# Fitting an antibody to an exposed strand of Ferredoxin-1

An exposed strand poses a mixed chemical problem for a binder. Its backbone offers hydrogen bonds that demand precise geometry, while the side chains around it may be oily or charged, and burying a charge costs energy unless a partner replaces the lost water. The site considered here, on Ferredoxin-1 from Aneurinibacillus, has all of these features, with methionine, isoleucine and leucine lying among acidic residues, a histidine and an arginine.

Target sequence: MDTYNMYVRGQEKEIKASAKRTLLDAAAAARLPLLVGCKGGGCGVCKVRIIDGMIEHGFYSKSVLTDEERSAGYVLACQARPLSDVTIDL

The binder is an antibody Fv, which starts as: VH: EVQLVQSGAEVKKPGESLKISCRGSGYTFTDYLIGWVRQMPGKGLEWMGIINPKNSNIRYSPSFQGQVTISADKSINTAYLQWSSLKASDTAMYYCARGPIEGGVVDFQFDYWGQGTLVTVSS VL: DIQMTQSPSSLSASVGDRVTITCRASQSIDDNLNWYQQKPGKTPKLLIYAASDLQSGVPSRFSGSGSGTDFTLTISSLQPEDFATYYCQQRDPGLLASFGQGTKVEIK

Predicted structure:
């Protein structure tokens, strides 16, 4: 199975990630505190911006993650799984 | 007029190397993924892998990991599929196709396809 | 790994018939399923994405339905140009894209 690194802009630490887990789960395993809400894609508290990399995104509410936000690179970390190394901005 | 134009048919012997190409035109090449799909004679479609030409991030299907190399040269709007040592079982039609990516998110929704490159590997 | 199983593997039908093709996923993929058409000797063409959304330029006689594990492609009135093989493709998050084995539609 592919393993990847997740990087947070402005931090030097590599966070282990994989396509089997969400970005939120990878952050939690590395003790990086992201905001946690409903985890179902309905509340928007886990919103992060993808700077680089490929992501598969699960279900989300269109009222929580608008078309404009998606175009700007925002995803819900609780619904996003990496397909490559990724860099996020908090 | 989005187009993906693939390199021509290849006839090879087992053990030979091969690199086939897929050139995109009519759109901003680095705004879309390129995926490779194999179709063995009389068989269905098999996803092999995708590449983001902007940064050369690659994801392989597990069945093809280590079996082929996917690459791209964004300066000439071209993606490649290559083998270091062909086997007779590599005989197939190979398609490239583009897929959307927005803000890093991939859909695997292949809206435009190349014409295919037939690769025949026989002793 | 998610297995995609199409049925039937082939069928024959007359012009004007209603044709139904099914695709079953081995686990839930919500609505993350696309349908493609491949005519003999031609490249595949995207018909339907997100289980039920028609791609631009696709005739309205094509429709898709389903969610979870069971999905259906329907051709409401089969036309001579619909002779092709049809493939479903899953797009589940975190999993690999994979195609069903195909359904060959013959017109008789």
């Amino acid at each position: 199975m592919d393993t990847y690194n997740m990087y947070v802009r402005g931090q030097e630490k590599e966070i282990k990630a994989s396509a089997k887990r969400t970005l939120l789960d990878a952050a939690a395993a590395a003790r990086l505190p992201l905001l946690v809400g409903c985890k179902g894609g309905g509340c928007g508290v886990c919103k992060v911006r993808i700077i680089d990399g490929m992501i598969e995104h699960g279900f989300y509410s269109k009222s929580v993650l608008t078309d404009e936000e998606r175009s700007a690179g925002y995803v819900l970390a609780c619904q996003a799984r990496p397909l490559s190394d990724v860099t996020i901005d908090l | 007029e989005v187009q993906l134009v693939q390199s021509g048919a290849e006839v090879k012997k087992p053990g030979e190397s091969l690199k086939i190409s897929c050139r995109g035109s009519g759109y901003t090449f680095t705004d879309y993924l390129i995926g490779w799909v194999r179709q063995m004679p009389g068989k269905g479609l098999e996803w092999m892998g995708i590449i983001n030409p902007k940064n050369s991030n690659i994801r392989y299907s597990p069945s093809f990991q280590g079996q082929v190399t996917i690459s791209a040269d964004k300066s000439i709007n071209t993606a490649y599929l290559q083998w270091s040592s062909l086997k007779a079982s590599d005989t197939a039609m190979y398609y490239c196709a583009r897929g959307p990516i927005e803000g890093g998110v991939v859909d695997f929704q292949f809206d435009y396809w190349g014409q295919g490159t037939l690769v025949t590997v026989s002793s | 790994d998610i297995q995609m199983t199409q049925s039937p593997s082939s069928l024959s039908a007359s012009v004007g018939d209603r044709v139904t093709i099914t695709c079953r996923a081995s686990q839930s993929i919500d609505d993350n399923l696309n349908w493609y058409q491949q005519k003999p000797g031609k490249t595949p063409k995207l018909l339907i994405y997100a289980a039920s959304d028609l791609q631009s330029g696709v005739p309205s006689r094509f429709s898709g339905s389903g969610s979870g594990t069971d999905f259906t492609l329907t051709i409401s009135s089969l036309q001579p140009e619909d002779f092709a093989t049809y493939y479903c493709q899953q797009r589940d998050p975190g999993l690999l894209a994979s195609f069903g084995q195909g359904t060959k539609v013959e017109i008789k």

Residues are numbered sequentially along each chain, not by an antibody convention. All structures, and all verdicts on whether binding strengthens, weakens or holds, are computed rather than measured.

In the starting model, heavy CDR-H3 hydrogen-bonds to the backbone of target I55 and reaches a helix bearing target R70 and S71. Heavy CDR-H2 gathers around target M54, and light CDR-L3 meets target E56, H57 and G58. Each trial modifies the baseline, meaning the best design so far, and is compared with it.

## Trial 1: heavy V105T

Heavy V105, in CDR-H3, rests against target I55, H57 and R70. Threonine keeps its branched shape but exchanges a methyl group for a hydroxyl.

Predicted affinity falls, and the starting design remains the baseline. The variant cannot be placed reliably on the target, so its contacts are unknown. A plausible cost is moving a hydroxyl out of water into a spot that suits a hydrocarbon.

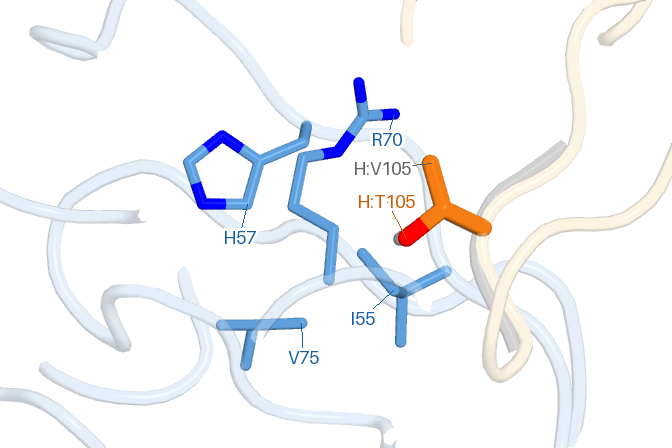
Heavy V105T beside target I55, H57, R70 and V75, with the old side chain in gray, the new one in orange and target residues in blue. Dashes in these pictures mark polar contacts in a single prediction; a bond that most other predictions lack is treated as absent in the text.

## Trial 2: light L95F

Light L95, in CDR-L3, hydrogen-bonds through its backbone to target E56. The replacement is the larger, aromatic phenylalanine.

This lowers predicted affinity, so leucine stays. No dependable model of the complex emerges. Although phenylalanine has the same backbone atoms, its ring may disturb the loop shape that presents them to the target.

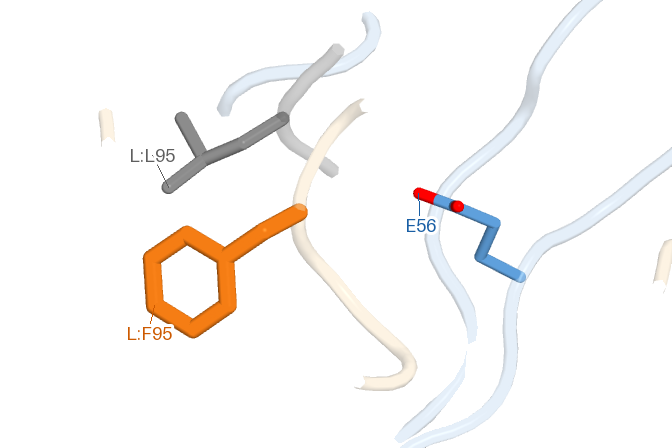
Light L95F with target E56.

## Trial 3: light N32F

Light N32 sits in CDR-L1 and makes no consistent contact with the target. Phenylalanine puts a broad nonpolar ring in place of its small amide.

Predicted affinity rises, and light F32 joins the baseline. The ring just grazes target H57. It may help cover the edge of the interface or support neighboring loops, but so light a contact explains little by itself.

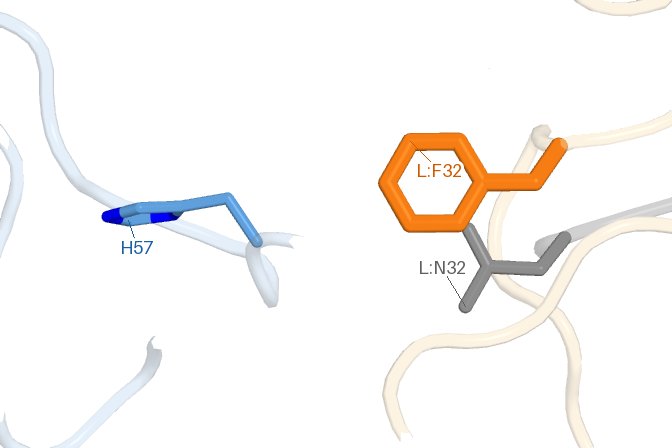
Light N32F with target H57.

## Trial 4: heavy G104V

Heavy G104, in CDR-H3, forms a backbone-to-backbone hydrogen bond with target I55. Valine adds a branched side chain where there was only a hydrogen.

The result is a rise in predicted affinity, and the replacement is carried forward. Heavy V104 keeps the hydrogen bond and nestles against target I50 and I55. Contacts shift elsewhere too: heavy N52 gains packing with target M54, for example, while heavy V105 loses target R70 and heavy V106 loses target L83. The likely benefit is burial of nonpolar surface, perhaps helped by valine's preference for an extended backbone.

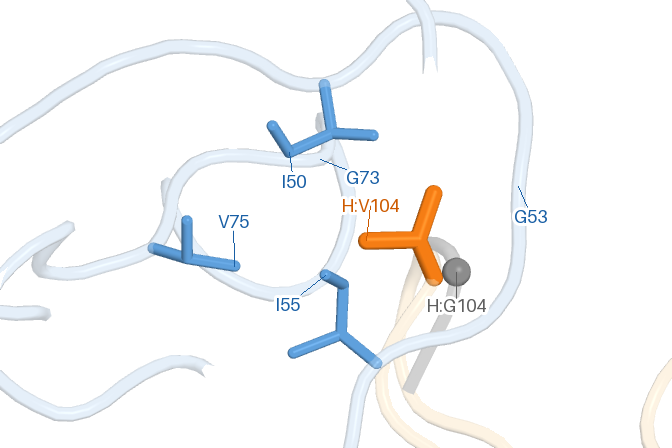
Heavy G104V among target I50, G53, I55, G73 and V75.

## Trial 5: heavy N55Y

In the current baseline, heavy N55 of CDR-H2 only brushes target D52 and G53. Tyrosine offers a longer reach and a ring tipped with a hydroxyl.

Predicted affinity is essentially unchanged, and the baseline keeps asparagine. Heavy Y55 lies against target D52 and hydrogen-bonds to the backbone of target I51, while heavy N57 gains a hydrogen bond to target D52. These bonds may simply repay the cost of displacing water from the same polar groups.

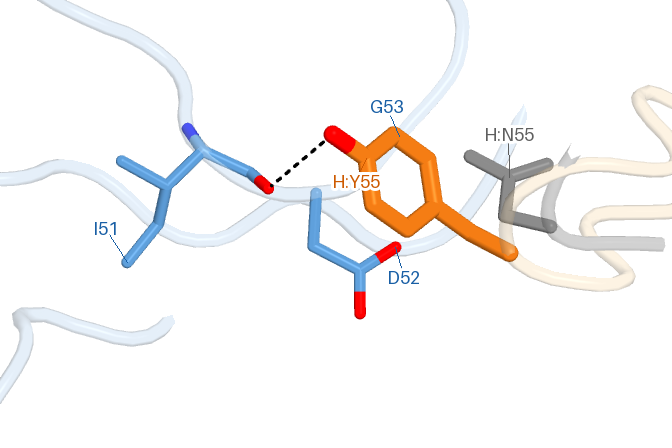
Heavy N55Y near target I51, D52 and G53.

## Trial 6: heavy V105T

With heavy V104 and light F32 in place, heavy V105 contacts target I55 and H57. Threonine is now tried in this setting.

Again predicted affinity falls, and valine is retained. Heavy T105 keeps target I55 but loses H57. Its neighbor heavy V104 no longer packs against target I55, and heavy N57 and R59 lose packing with target G53 and L83, respectively. Since the shapes are so similar, polarity is the probable cause.

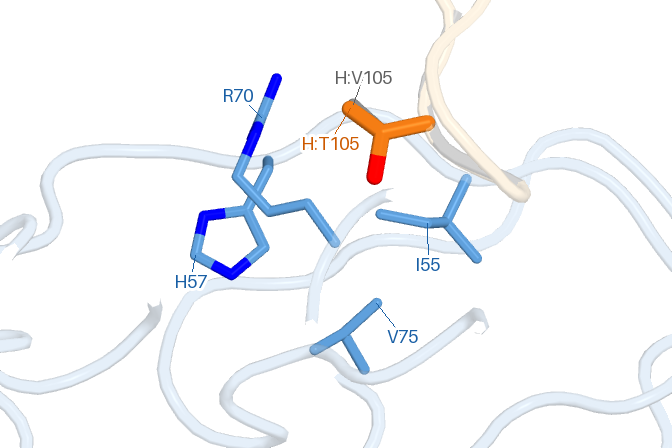
Heavy V105T with target I55, H57, R70 and V75.

## Trial 7: heavy N55Y and light D30Y

Tyrosine replaces both heavy N55, which skims target D52 and G53, and light D30, a CDR-L1 residue with no lasting target contact.

The pair lowers predicted affinity and is set aside. Heavy Y55 makes only glancing contact with target D52, and light Y30 finds no steady partner. Because heavy N55Y alone was neutral, suspicion falls on the light replacement or the combination, though the contacts do not reveal why.

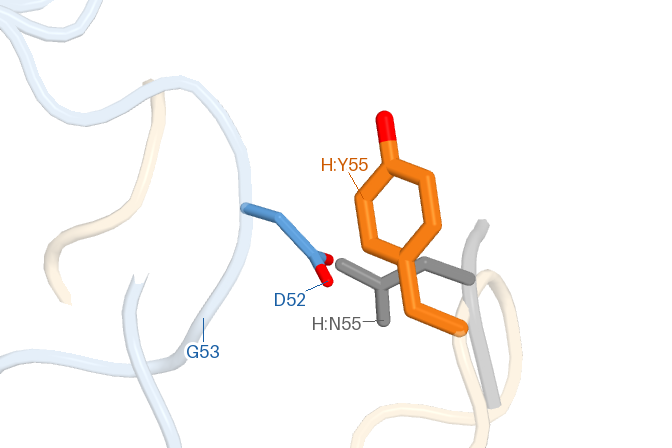
Heavy N55Y with target D52 and G53.

## Trial 8: heavy V106A

Heavy V106, in CDR-H3, presses against target M54 while its backbone hydrogen-bonds to that of target I55. Alanine trims away its branches.

Predicted affinity falls sharply, leaving the baseline as it was. The modelled complex is too uncertain to read. The valine branches probably both cover the methionine and steady the backbone pairing, so trimming them could weaken both interactions.

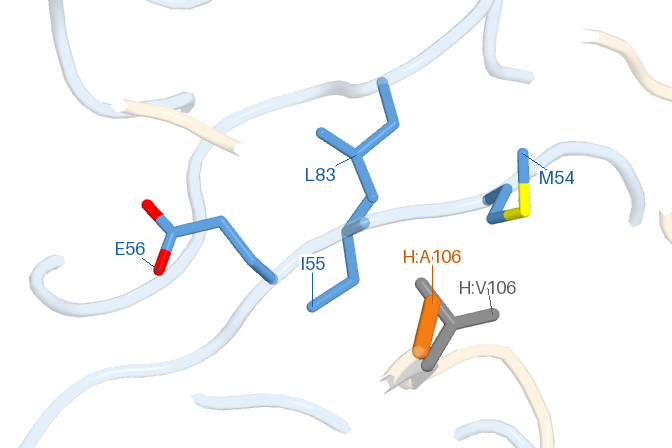
Heavy V106A with target M54, I55, E56 and L83.

## Trial 9: heavy G103L

Heavy G103, in CDR-H3, lightly touches target R70, S71 and G73. Leucine introduces a bulky nonpolar side chain.

A large fall in predicted affinity follows, and glycine stays. There is no trustworthy bound arrangement for this variant. The loop may pass too close to the target helix to admit a side chain, or may need a bend that glycine adopts most easily.

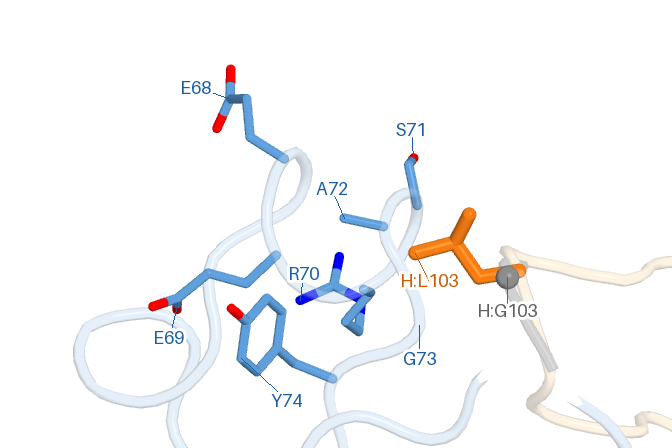
Heavy G103L, overlaid on the earlier design's pose, with target E68, E69, R70, S71, A72, G73 and Y74.

## Trial 10: heavy F108I and light L96F

Heavy F108, in CDR-H3, leans on target E56 and L83, both of which light L96 of CDR-L3 just reaches. The replacements remove a ring from the heavy chain and add one to the light.

Predicted affinity falls, and neither is kept. Heavy I108 has no stable target contact, and light F96 merely grazes target D2. Gains elsewhere, including a salt bridge from light R91 to target E56, do not compensate. Losing the heavy ring's packing is a reasonable explanation, but the two effects cannot be separated.

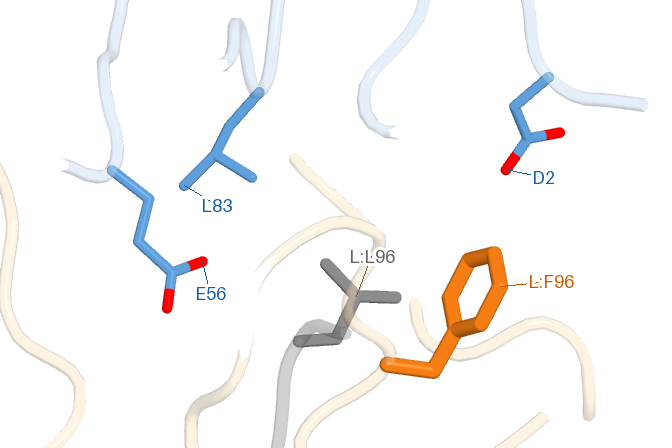
Light L96F with target D2, E56 and L83.

## Trial 11: heavy R59E and light G94N

Heavy R59, in CDR-H2, forms a salt bridge with target D2, hydrogen-bonds to target Y4 and lies against target L83. Light G94, in CDR-L3, bonds through its backbone to target E56. Glutamate reverses the first residue's charge, and asparagine gives the second a side chain.

Together they send predicted affinity steeply down, so the baseline stands. No reliable structure shows the cause. Glutamate could repel target D2, asparagine could strain the light loop, or both could contribute.

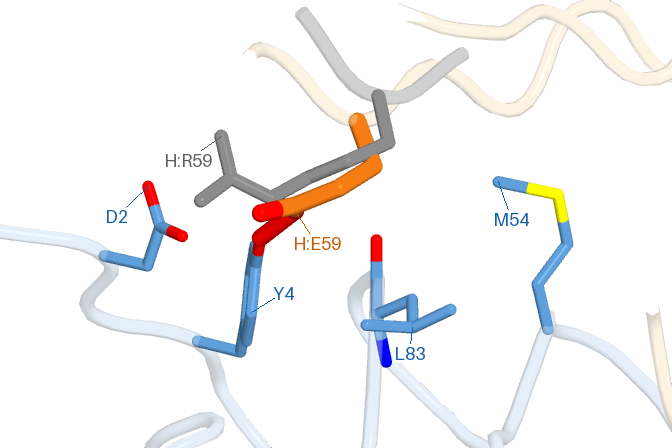
Heavy R59E with target D2, Y4, M54 and L83.

## Trial 12: heavy V104G and light R91K

Heavy V104, which contacts target I50 and I55, returns to glycine. Light R91, a CDR-L3 residue in marginal contact with target E56, becomes lysine.

Predicted affinity falls a long way, and both replacements are dropped. The variant's position on the target is uncertain. Giving up the valine's packing probably hurts, in line with trial 4, but lysine may add a cost of its own.

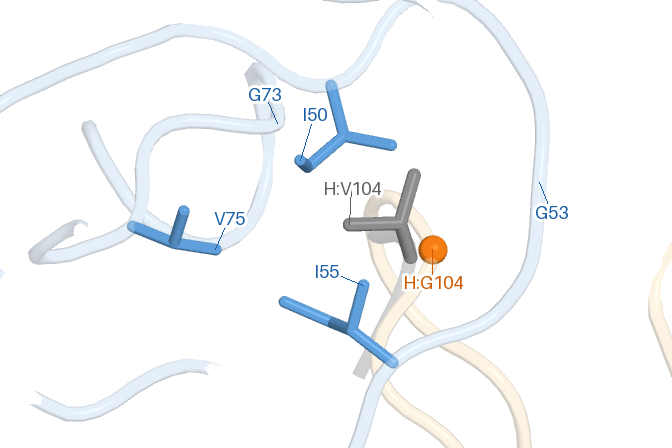
Heavy V104G among target I50, G53, I55, G73 and V75.

## Trial 13: heavy E102R

Heavy E102, in CDR-H3, lies along target R70 and forms a salt bridge with it. Arginine reverses the charge.

Predicted affinity holds about level, and the baseline is unchanged. Heavy R102 still packs against target R70 despite their like charges, and it makes a salt bridge with target D67 and a hydrogen bond to target S71. Light R91 also gains a salt bridge to target E56. New attractions may offset the repulsion, or packing may matter more here than charge.

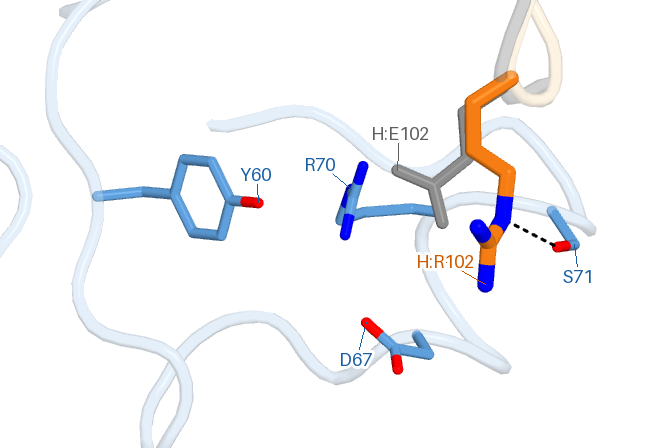
Heavy E102R with target Y60, D67, R70 and S71.

## Trial 14: heavy N52Q and heavy E102I

Heavy N52, which touches target M54 from CDR-H2, is lengthened to glutamine. Heavy E102, the salt-bridge partner of target R70, becomes isoleucine.

Predicted affinity rises, and both enter the baseline. Heavy Q52 still meets target M54, heavy I102 rests on target R70 without a salt bridge, and heavy N57 trades target G53 for S84. Isoleucine may suit the hydrocarbon stem of the arginine, consistent with the tolerance for charge reversal in trial 13. Neither replacement is tested alone, however, so the gain belongs to the pair.

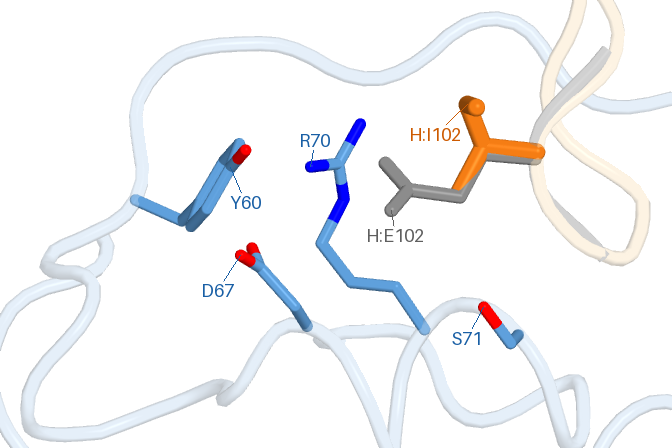
Heavy E102I with target Y60, D67, R70 and S71.

## Trial 15: heavy G103A

Heavy G103 still skims target R70, S71 and G73. Alanine adds a single methyl group.

The addition lowers predicted affinity and is not kept. Heavy A103 makes the same faint contacts, and heavy V104 even gains target G53, so the contacts do not account for the loss. With leucine costing more than alanine, tight space or a need for glycine's flexibility seems likely.

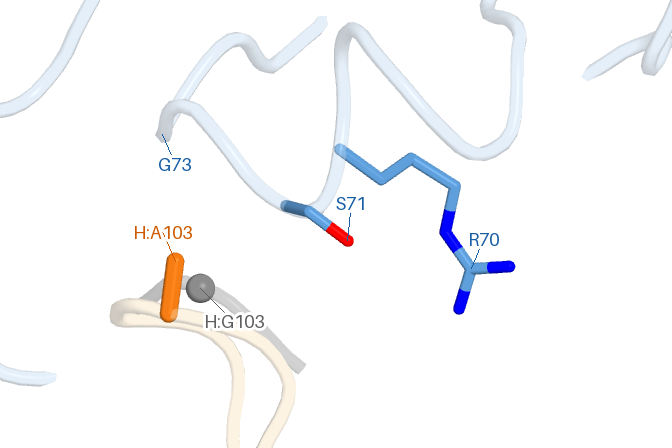
Heavy G103A with target R70, S71 and G73.

## Trial 16: heavy V105M

Heavy V105 sits against target I55 and H57. Methionine is also nonpolar, but longer, unbranched and more flexible.

Predicted affinity falls, so valine remains. Heavy M105 keeps target H57 and reaches target R70 and V75 but gives up I55, and light R91 loses a hydrogen bond to the backbone of target H57. Alongside the threonine results, this suggests that the position needs compact shape as well as nonpolar character.

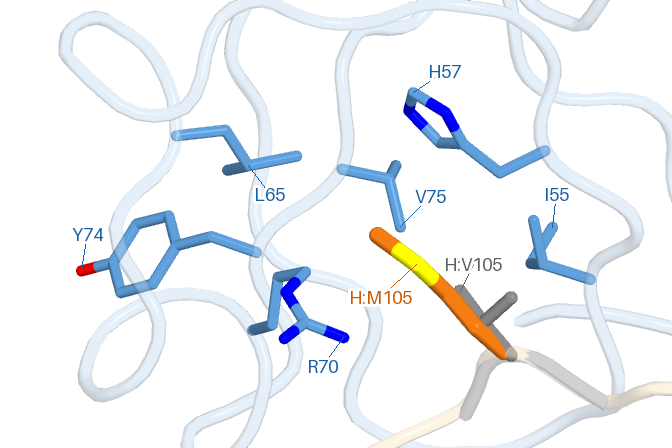
Heavy V105M with target I55, H57, L65, R70, Y74 and V75.

## Trial 17: heavy R59S

Heavy R59 now has a salt bridge to target D2 and packs against target L83. Serine is much shorter and uncharged.

Predicted affinity rises, making this the new baseline. Heavy S59 stays against target L83 and hydrogen-bonds to its backbone. Heavy F108 regains target E56 and L83, although heavy N57, light R91 and light P93 shed some contacts. A short hydrogen bond may cost less to organize than a salt bridge on a long, flexible arm. Losing that bridge is therefore unlikely to explain trial 11 by itself.

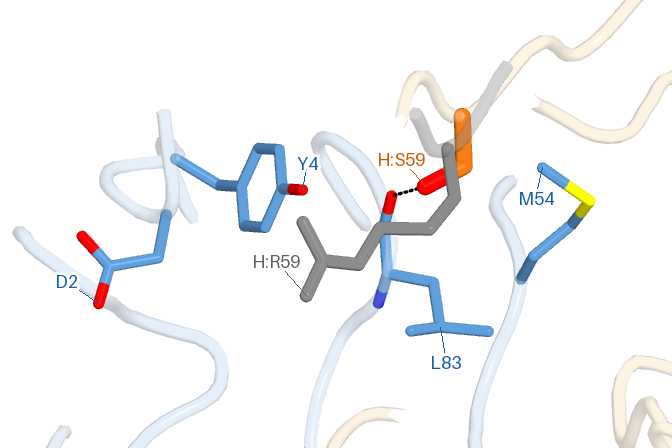
Heavy R59S with target D2, Y4, M54 and L83.

## The resulting design

The best design combines heavy N52Q, R59S, E102I and G104V with light N32F. Its predicted affinity is far above that of the start, and its interface is modelled with confidence.

Final sequence: VH: EVQLVQSGAEVKKPGESLKISCRGSGYTFTDYLIGWVRQMPGKGLEWMGIIQPKNSNISYSPSFQGQVTISADKSINTAYLQWSSLKASDTAMYYCARGPIIGVVVDFQFDYWGQGTLVTVSS VL: DIQMTQSPSSLSASVGDRVTITCRASQSIDDFLNWYQQKPGKTPKLLIYAASDLQSGVPSRFSGSGSGTDFTLTISSLQPEDFATYYCQQRDPGLLASFGQGTKVEIK

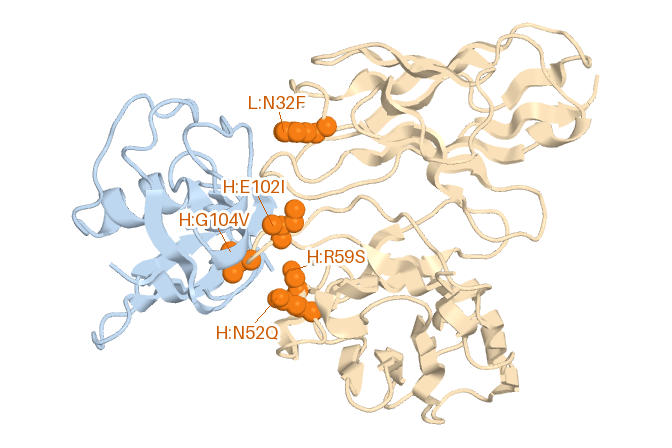
The whole final complex, with the target in pale blue, the binder in pale orange and side chains that differ from the start as orange spheres.

## What this target wants from a binder

The predictions favor a CDR-H3 that pairs with the backbone of target I55 through heavy positions 104 and 106 and surrounds those bonds with compact, branched, nonpolar side chains. Valines at heavy 104, 105 and 106 together cover target I50, M54, I55, H57 and L83. Next to them, heavy 103 does best as glycine.

Around this core, the favored design places the ring of heavy F108 against target E56 and L83, heavy I50 and N57 against target M54, and the ring of light F32 against target G58. Serine at heavy 59 suits the backbone of target L83. Isoleucine at heavy 102 lies on target R70, though its benefit is seen only together with heavy Q52. Salt bridges to target D2 and R70 appear dispensable.

The predictions argue against a side chain at heavy 103, a polar or longer residue at heavy 105, a smaller one at heavy 106 and phenylalanine at light 95. On the weaker evidence of paired replacements, they also discourage an acid at heavy 59 and removal of the ring at heavy 108.